The starting design was a helical minibinder of 89 residues, set against a bacterial protein of the histidine phosphatase family.

Target: MEIVLIRHGQPEWMPNNIYTKNPGLTSLGNMQSEKSASVFEESSIDELWVSPLKRAQDTYTPFKDKNIAKSVHVYEWLQEMQDDEEEALYGKSSEEIMAFFAKRNSQSFEEWSEGNHGKYMEKFSKNIVSNLETELNNRGIISLDAKYDRRFDLSNSSFEKLMIISHAGTMSVLLSYFLNMPLYAWTWRKFLPRHTGHTTLKSTQISNGHFFRLKEFNNVSFTDSDEEQTY

Starting design: MSLIERALFAEDESDLKKAIAYFEYDQIQQLANKYLKEGVSPEIRKKLEAILKKIKKLKPKVEKMGDKELKRVNDKALKVYKELKKLMQ

Co-folded model of the target and the binder:
């Protein structure tokens, strides 16, 4: 079983000099998405799950036009984290903002977990994991309880190849889930996905189940120059 | 890219200062565009358009700025933002 994770293309936050909270893609972002899709053949993906946000939908467009996936689902739980603390930093000095991040980066797990940001990030992560497990279970993929490892029973799986088009934060949660990594403050900083890059998880049999390996991370070999490789 | 997202990709304090410069410019652009959309006098419109034009020229240069320049830019941008916020009170 393979799971391909794709971060949306380069977003345009200021179309026509007007800020938008739900941007589509830049011209470069559309080109990245077209080239990213060009690697895949028609019907080569069994299911494609995609975020409803415009930048993810725009990234999906060339995949749709090539009929790359046999079925497609739009899931609200694949949206990016909302930054509820950023507005509180408006009007702050650079020194105050630096102190904010220094404090956040120096927190123990306990301090982080008790703070508003840590509680928000925990809720964000739990929502993704809960919905992911529900959708995997609906497709015959059963999570096996293991003390030190996240394993699955894949014997009744309804698909072999899944693609997920989402965001950097959401993708970090998905990777952490499948790789059995703790979800806390600096876990999201371990992965730096590029726009439209291909990240592949591949299952392998171990003991009485399966676990996922990170086979490929951030493959942008479909681009023609370094200028096309943004994050 | 939001300040929080840019902070995720920051490798050092210099990168974080650049993230702050983008954030300071973004908050000015957001407020100026809000006022332009709501409607302002011709004199205020001219000021807002001049600020937005200047930011459009400066923002791409942030990646090449050193720490002293970033501090100056961030201090000036914060002052502009505070002045804009008072403009329509």
């Amino acid at each position: 079983m393979e799971i391909v994770l794709i971060r949306h293309g380069q977003p345009e936050w200021m179309p026509n000099n007007i800020y938008t909270k739900n941007p589509g893609l830049t011209s470069l972002g559309n080109m990245q998405s077209e080239k990213s899709a060009s690697v895949f053949e028609e019907s080569s993906i069994d299911e494609l799950w995609v975020s409803p946000l415009k930048r993810a939908q725009d990234t999906y467009t060339p995949f749709k036009d090539k009929n790359i996936a046999k079925s497609v689902h739009v899931y609200e739980w694949l949206q990016e984290m909302q930054d509820d603390e950023e507005e509180a930093l408006y009007g702050k000095s650079s020194e105050e903002i630096m102190a904010f991040f220094a404090k956040r980066n120096s927190q123990s797990f306990e301090e982080w977990s008790e703070g508003n940001h840590g509680k928000y990030m925990e809720k964000f992560s739990k929502n993704i994991v809960s919905n992911l497990e529900t959708e995997l279970n609906n497709r015959g993929i059963i999570s096996l309880d293991a003390k030190y490892d996240r394993r699955f029973d894949l014997s009744n799986s309804s698909f072999e190849k899944l693609m997920i088009i989402s965001h950097a934060g959401t993708m970090s949660v998905l990777l952490s889930y499948f790789l059995n990594m703790p979800l806390y403050a600096w876990t999201w900083r371990k992965f730096l996905p590029r726009h439209t890059g291909h990240t592949t998880l591949k299952s392998t049999q171990i003991s009485n189940g399966h676990f996922f390996r990170l086979k490929e991370f951030n493959n942008v070999s479909f681009t023609d120059s370094d200028e096309e490789q943004t994050y | 890219m939001s300040l929080i997202e840019r902070a995720l990709f920051a490798e050092d304090e210099s990168d974080l200062k650049k993230a702050i410069a983008y954030f300071e410019y973004d908050q000015i652009q957001q407020l100026a565009n809000k006022y332009l959309k709501e409607g302002v006098s011709p004199e205020i419109r001219k000021k807002l358009e001049a600020i937005l034009k200047k930011i459009k020229k400066l923002k791409p240069k942030v990646e090449k700025m050193g720490d002293k320049e970033l501090k100056r830019v961030n201090d000036k941008a914060l002052k502009v933002y505070k002045e804009l916020k008072k403009l329509m009170q």

The binder's first two helices gathered Leu3, Ile4, Ala7, Leu16, Ile20 and Phe23 around a largely hydrophobic target patch that included Leu89, Ile97, Met98 and Phe101. Its second helix continued toward the target's loop at Asn17 to Tyr19, while its fourth lay along target residues Gly91 to Glu95. All structures and outcomes here were computed, and none was tested at the bench.

The first variant put isoleucine in place of Phe9, glutamine in place of Asn33 and tyrosine in place of Leu78, and it appeared to impair predicted binding. Each position gave something up on the target: Ile9 lost Tyr231, Gln33 lost the hydrogen bond to Asn17's backbone, and Tyr78 lost Gly91. Any of these could have mattered.

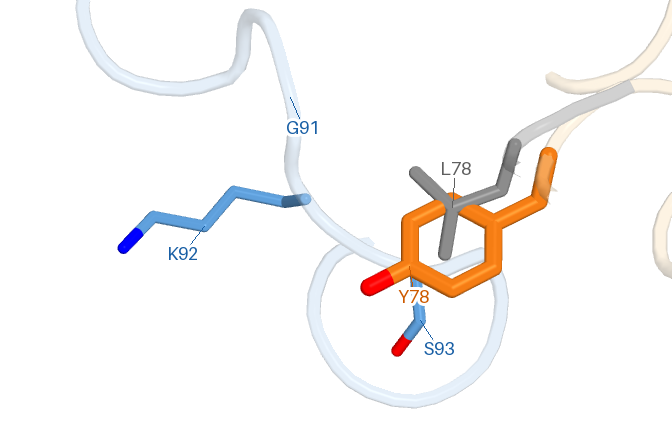
Tyrosine in place of Leu78 beside target Gly91, Lys92 and Ser93, with the old side chain gray, the new one orange and target residues blue. Here and below, any dashes link polar atoms that lie close in one sampled model; the text counts only contacts that most of the models share.

With arginine in place of Gln27, modeled binding was weaker than the parent sequence's. Both side chains touched the target's Tyr90, but only glutamine hydrogen-bonded to its Gly91 backbone. The shorter, neutral amide probably suited that spacing better.

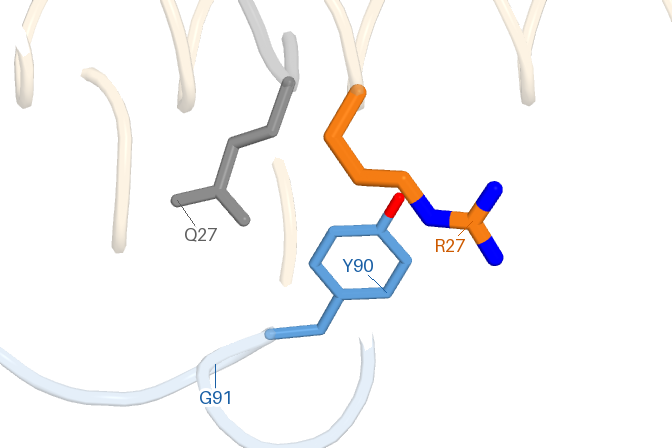
Arginine in place of Gln27, with target Tyr90 and Gly91.

For leucine in place of Ile4 and tyrosine in place of Asp75, predicted affinity fell. Leu4 added the target's Glu85 to its neighbors, keeping a greasy group among acids. Tyr75 removed a like-charge pairing with target Glu95 but found no lasting partner, and binder Lys71 lost its salt bridge to that glutamate.

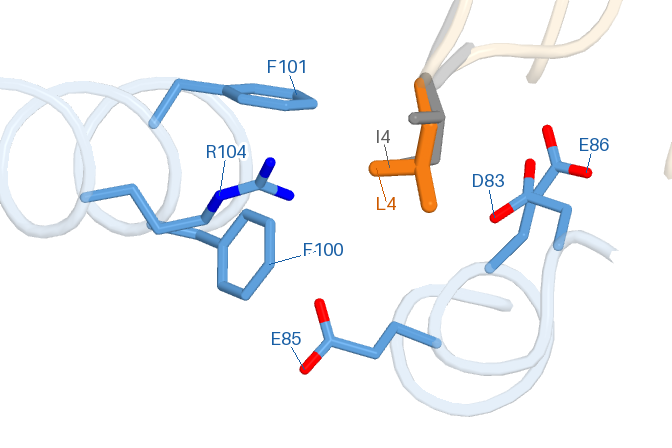
Leucine in place of Ile4, with target Asp83, Glu85, Glu86 and Phe101.

Threonine in place of Asn33 probably boosted affinity, according to the model. Asparagine had bonded to the backbone of target Asn17. Threonine hydrogen-bonded to that residue and also nestled against it and Ile18, while binder Gln30 gained a bond to the target's Tyr19 backbone. A compact polar side chain seemed to fit this loop, and the variant became the parent sequence.

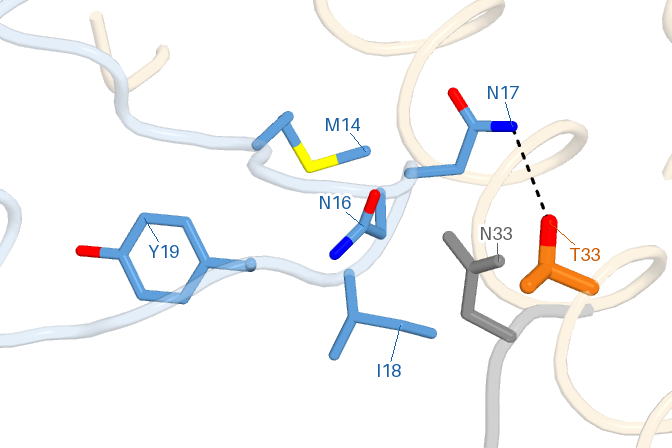
Threonine in place of Asn33, with target Asn17, Ile18 and Tyr19.

Modeled next were leucine in place of Glu5, tyrosine in place of Phe9 and methionine in place of Gln30, which together appeared to impair binding. Leu5 reached the target's Glu80 and Met81, and Tyr9 bonded to its Ser172 and Phe191 backbone. Met30, however, could not keep the hydrogen bond to target Tyr19, a loss that may have outweighed those gains.

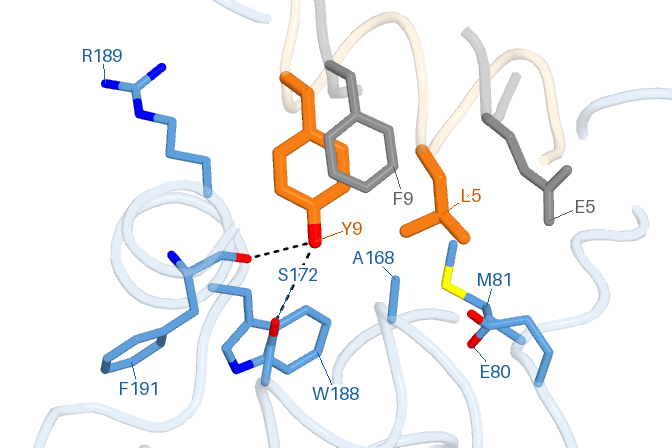
Tyrosine in place of Phe9 and leucine in place of Glu5, with target Glu80, Met81, Ser172 and Phe191.

The variant with threonine in place of Ile4 and alanine in place of Gln29 had stronger predicted binding than the parent sequence. Isoleucine had merely leaned on the target's Asp83, Glu86 and Phe101, whereas threonine hydrogen-bonded to Asp83 and Glu85, as suits a hydroxyl among carboxylates. Ala29 left target Asn17 for Met14 and Tyr19. Both edits were carried forward, their separate shares unknown.

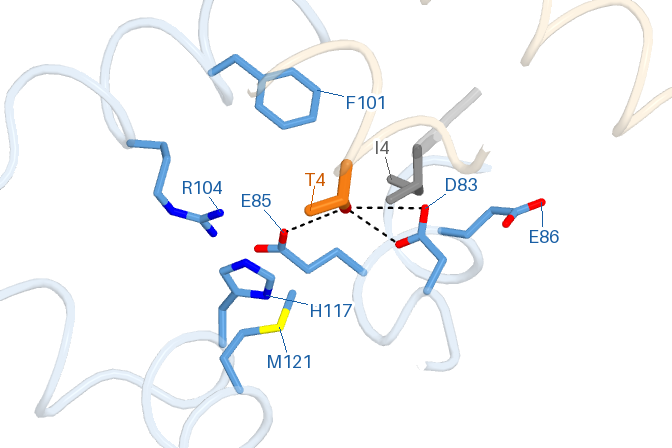
Threonine in place of Ile4, with target Asp83, Glu85, Glu86 and Phe101.

With arginine in place of Glu5, tryptophan in place of Phe9 and threonine in place of Ile20, computed affinity dropped sharply. Arg5 turned a like-charge pairing with target Glu80 into a salt bridge, and Trp9 traded target Arg189 for Ala168. But Thr20 lost Ile20's hold on the target's Ile97 and Met98, plausibly a costly gap in the hydrophobic patch, and the binder's N-terminus lost several contacts with target Asp83.

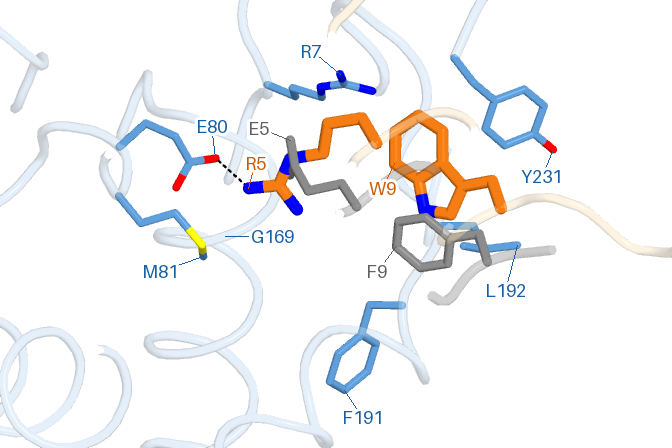
Tryptophan in place of Phe9 and arginine in place of Glu5, with target Glu80, Met81 and Leu192.

Tyrosine in place of Phe23, with glutamate in place of both Lys53 and Lys71, was predicted to lower affinity. Tyr23 kept its neighbors and added hydrogen bonds to the target backbone, while position 53 stayed peripheral. Glu71 forfeited the salt bridge to target Glu95, and binder Gln27 and Gln30 lost bonds to target Gly91 and Tyr90, perhaps canceling any benefit.

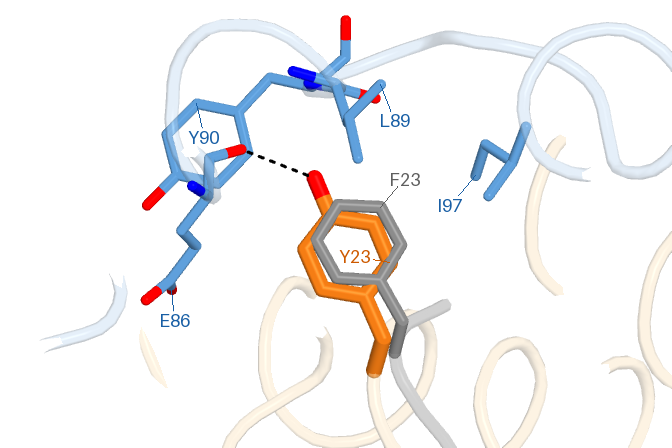
Tyrosine in place of Phe23, with target Glu86, Leu89, Tyr90 and Ile97.

Threonine in place of both Phe9 and Asn74, with aspartate in place of Lys56, appeared to leave modeled binding about the same. Thr9 and Thr74 only grazed the target's Leu192 and Ser94. Asp56 bonded to target Asn17 but faced Glu12 with a like charge where lysine had formed a salt bridge. The contacts did not explain this tolerance, and the edits were not kept.

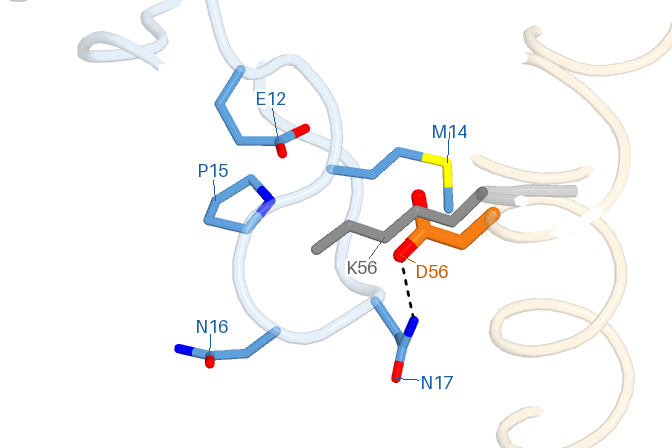
Aspartate in place of Lys56, with target Glu12, Met14 and Asn17.

For phenylalanine in place of both Leu8 and Leu52, with aspartate in place of Tyr81, predicted binding was far weaker than the parent sequence's. Phe8 lost the target's Ala185, and Phe52 shifted from its Met14 to Asn17. Asp81 abandoned target Tyr90 and Gly91, suggesting that a short acid could not replace the ring's broad surface.

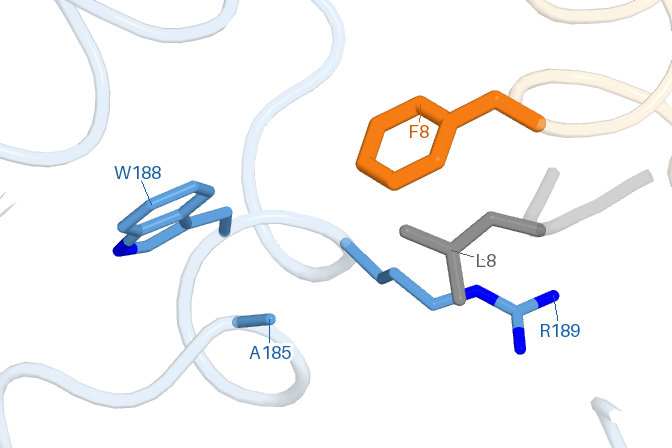
Phenylalanine in place of Leu8, with target Ala185, Trp188 and Arg189.

With glutamine in place of Leu8, predicted affinity was roughly retained. Glutamine stayed against the target's Arg189 but let go of Ala185 and Trp188, so those hydrophobic contacts seemed dispensable. The parent sequence stood.

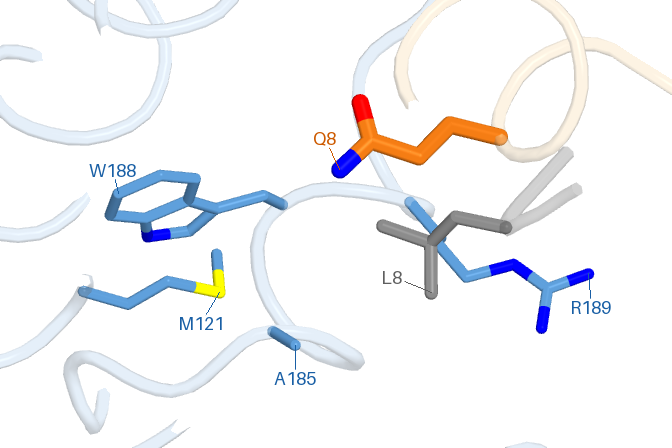
Glutamine in place of Leu8, with target Ala185, Trp188 and Arg189.

Asparagine in place of Gln30 probably lowered affinity, by the model's account. It still touched the target's Tyr19 but lost the hydrogen bonds to Glu86 and Tyr90. One carbon shorter, the same amide apparently could not reach.

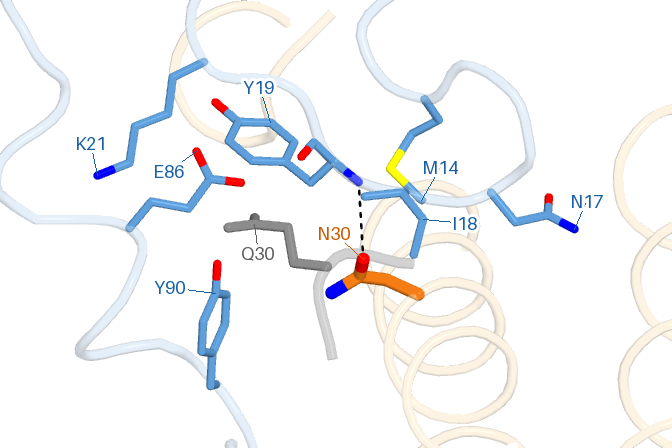
Asparagine in place of Gln30, with target Tyr19, Glu86 and Tyr90.

Another variant combined phenylalanine in place of Leu3, leucine in place of Asp26 and tyrosine in place of Leu78, and it appeared to impair predicted binding severely. Phe3 spread onto the target's Glu86, Leu89 and Ile97 but lost the backbone bond to Asp83. Leu26 added target Met14, and Tyr78 again lost Gly91. The extra bulk may have shifted how the helices sat.

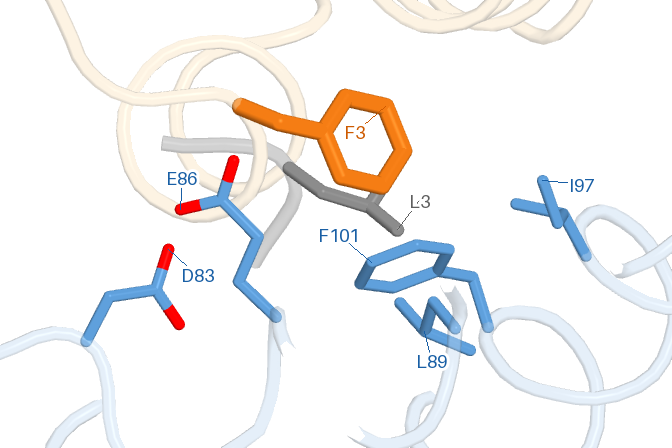
Phenylalanine in place of Leu3, with target Asp83, Glu86, Leu89, Ile97 and Phe101.

With phenylalanine in place of Asp26, serine in place of Lys53 and tryptophan in place of Tyr81, modeled binding was weaker than the parent sequence's. Phe26 added the target's Trp13, Ser53 remained marginal, and Trp81 kept tyrosine's partners. The cost may have lain elsewhere, since binder Leu3 and Gln30 lost hydrogen bonds to target Asp83 and Glu86.

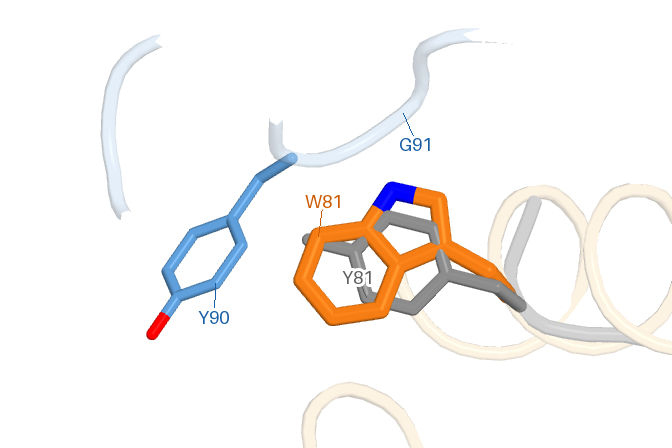
Tryptophan in place of Tyr81, with target Tyr90 and Gly91.

For tyrosine in place of Phe9 and glutamate in place of Lys56, computed affinity diminished. Tyr9 exchanged the target's Arg189 for Tyr231, and Glu56 lost target Glu12 and Met14 while bonding to Asn17. An acid at 56 had been tolerated in an earlier combination, so charge reversal alone was an uncertain explanation.

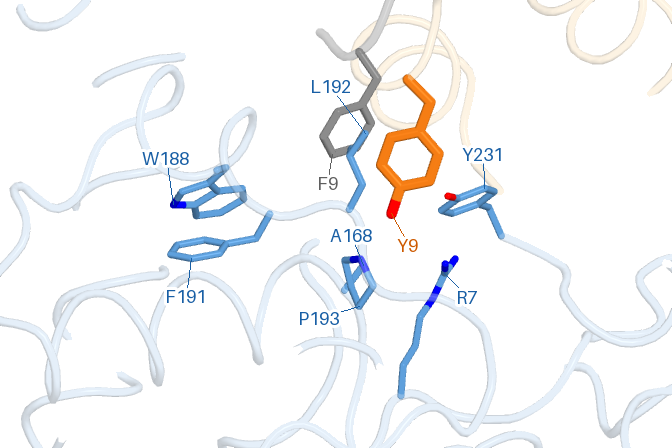
Tyrosine in place of Phe9, with target Leu192 and Tyr231.

Alanine in place of Leu78 and asparagine in place of Lys82 were predicted to lower affinity. Leucine had covered the target's Gly91, Lys92 and Ser93, whereas alanine only brushed Lys92. A new hydrogen bond from Asn82 to the target's Gly91 backbone apparently did not compensate.

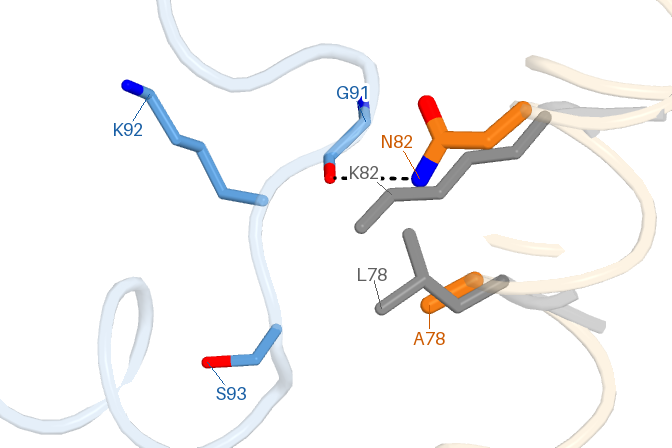
Alanine in place of Leu78 and asparagine in place of Lys82, with target Gly91, Lys92 and Ser93.

Tyrosine in place of Glu5 appeared to leave modeled binding essentially unaffected. It removed the like-charge pairing with target Glu80 and extended from Met81 to Ala168 and Gly169. Neither the relief nor the added surface seemed to matter much, and the edit was not kept.

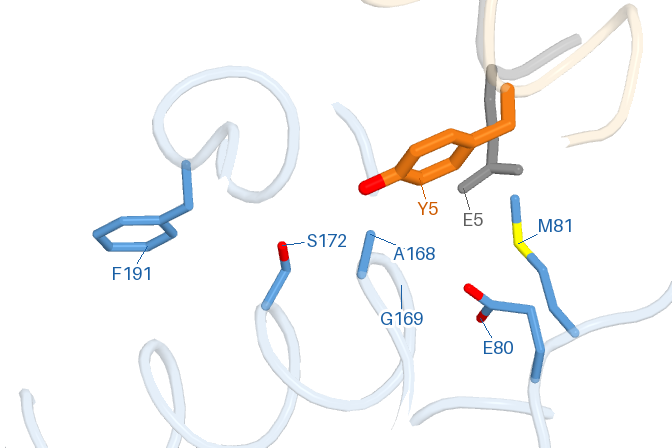
Tyrosine in place of Glu5, with target Glu80, Met81, Ala168 and Gly169.

The variant with glutamate in place of both Leu8 and Gln30, and methionine in place of Asn74, had stronger predicted binding than the parent sequence. Glu8 traded hydrophobic contacts for a salt bridge to the target's Arg104 and a hydrogen bond to His117, while staying against Arg189. Glu30 kept the bond to target Tyr90 and swapped Glu86 for a salt bridge to Lys21. Met74 lay against target Ser94, as asparagine had. Matching charges was a plausible explanation, though no edit was isolated, and all three were kept.

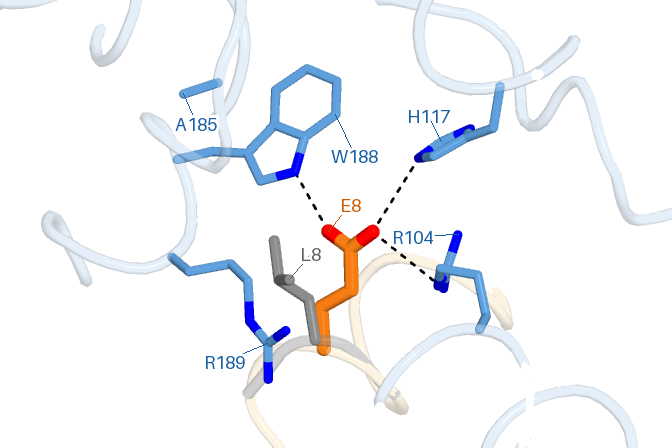
Glutamate in place of Leu8, with target Arg104, His117 and Arg189.

That variant was the best overall, with a confidently modeled interface and far better predicted binding than the start. It carried Thr4, Glu8, Ala29, Glu30, Thr33 and Met74.

Final design: MSLTERAEFAEDESDLKKAIAYFEYDQIAELATKYLKEGVSPEIRKKLEAILKKIKKLKPKVEKMGDKELKRVMDKALKVYKELKKLMQ

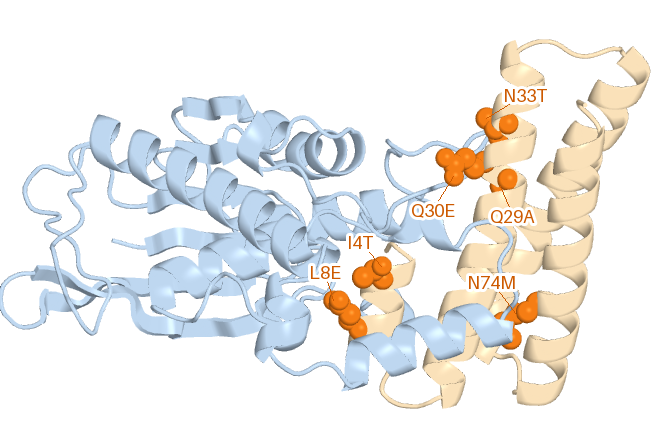
The final complex, with the target pale blue, the binder pale orange and side chains that differ from the start as orange spheres.

For this target, the predictions favored a hydrophobic center with carefully matched polar edges. Binder Leu3, Ala7, Leu16, Ile20 and Phe23 covered the target's Leu89, Ile97, Met98 and Phe101, while Leu78 and Tyr81 lay along its Tyr90 to Ser93. Around them, the favored binder residues were threonine at 4 beside target Asp83 and Glu85, glutamine at 27 for the Gly91 backbone, and threonine at 33 against the Asn17 loop. Position 30 seemed to need a polar group with glutamine's reach, and glutamates there and at 8 met the target's Lys21 and Arg104.

The clearest things to avoid, on these predictions, were arginine at binder position 27 and asparagine at 30. Larger rings at 3, 8 or 9, threonine at 20, aspartate at 81, and tyrosine or alanine at 78 also appeared in poorer variants, though always alongside other edits. Added contacts were no guarantee of better predicted binding, particularly when existing hydrogen bonds or hydrophobic cover were lost along the way.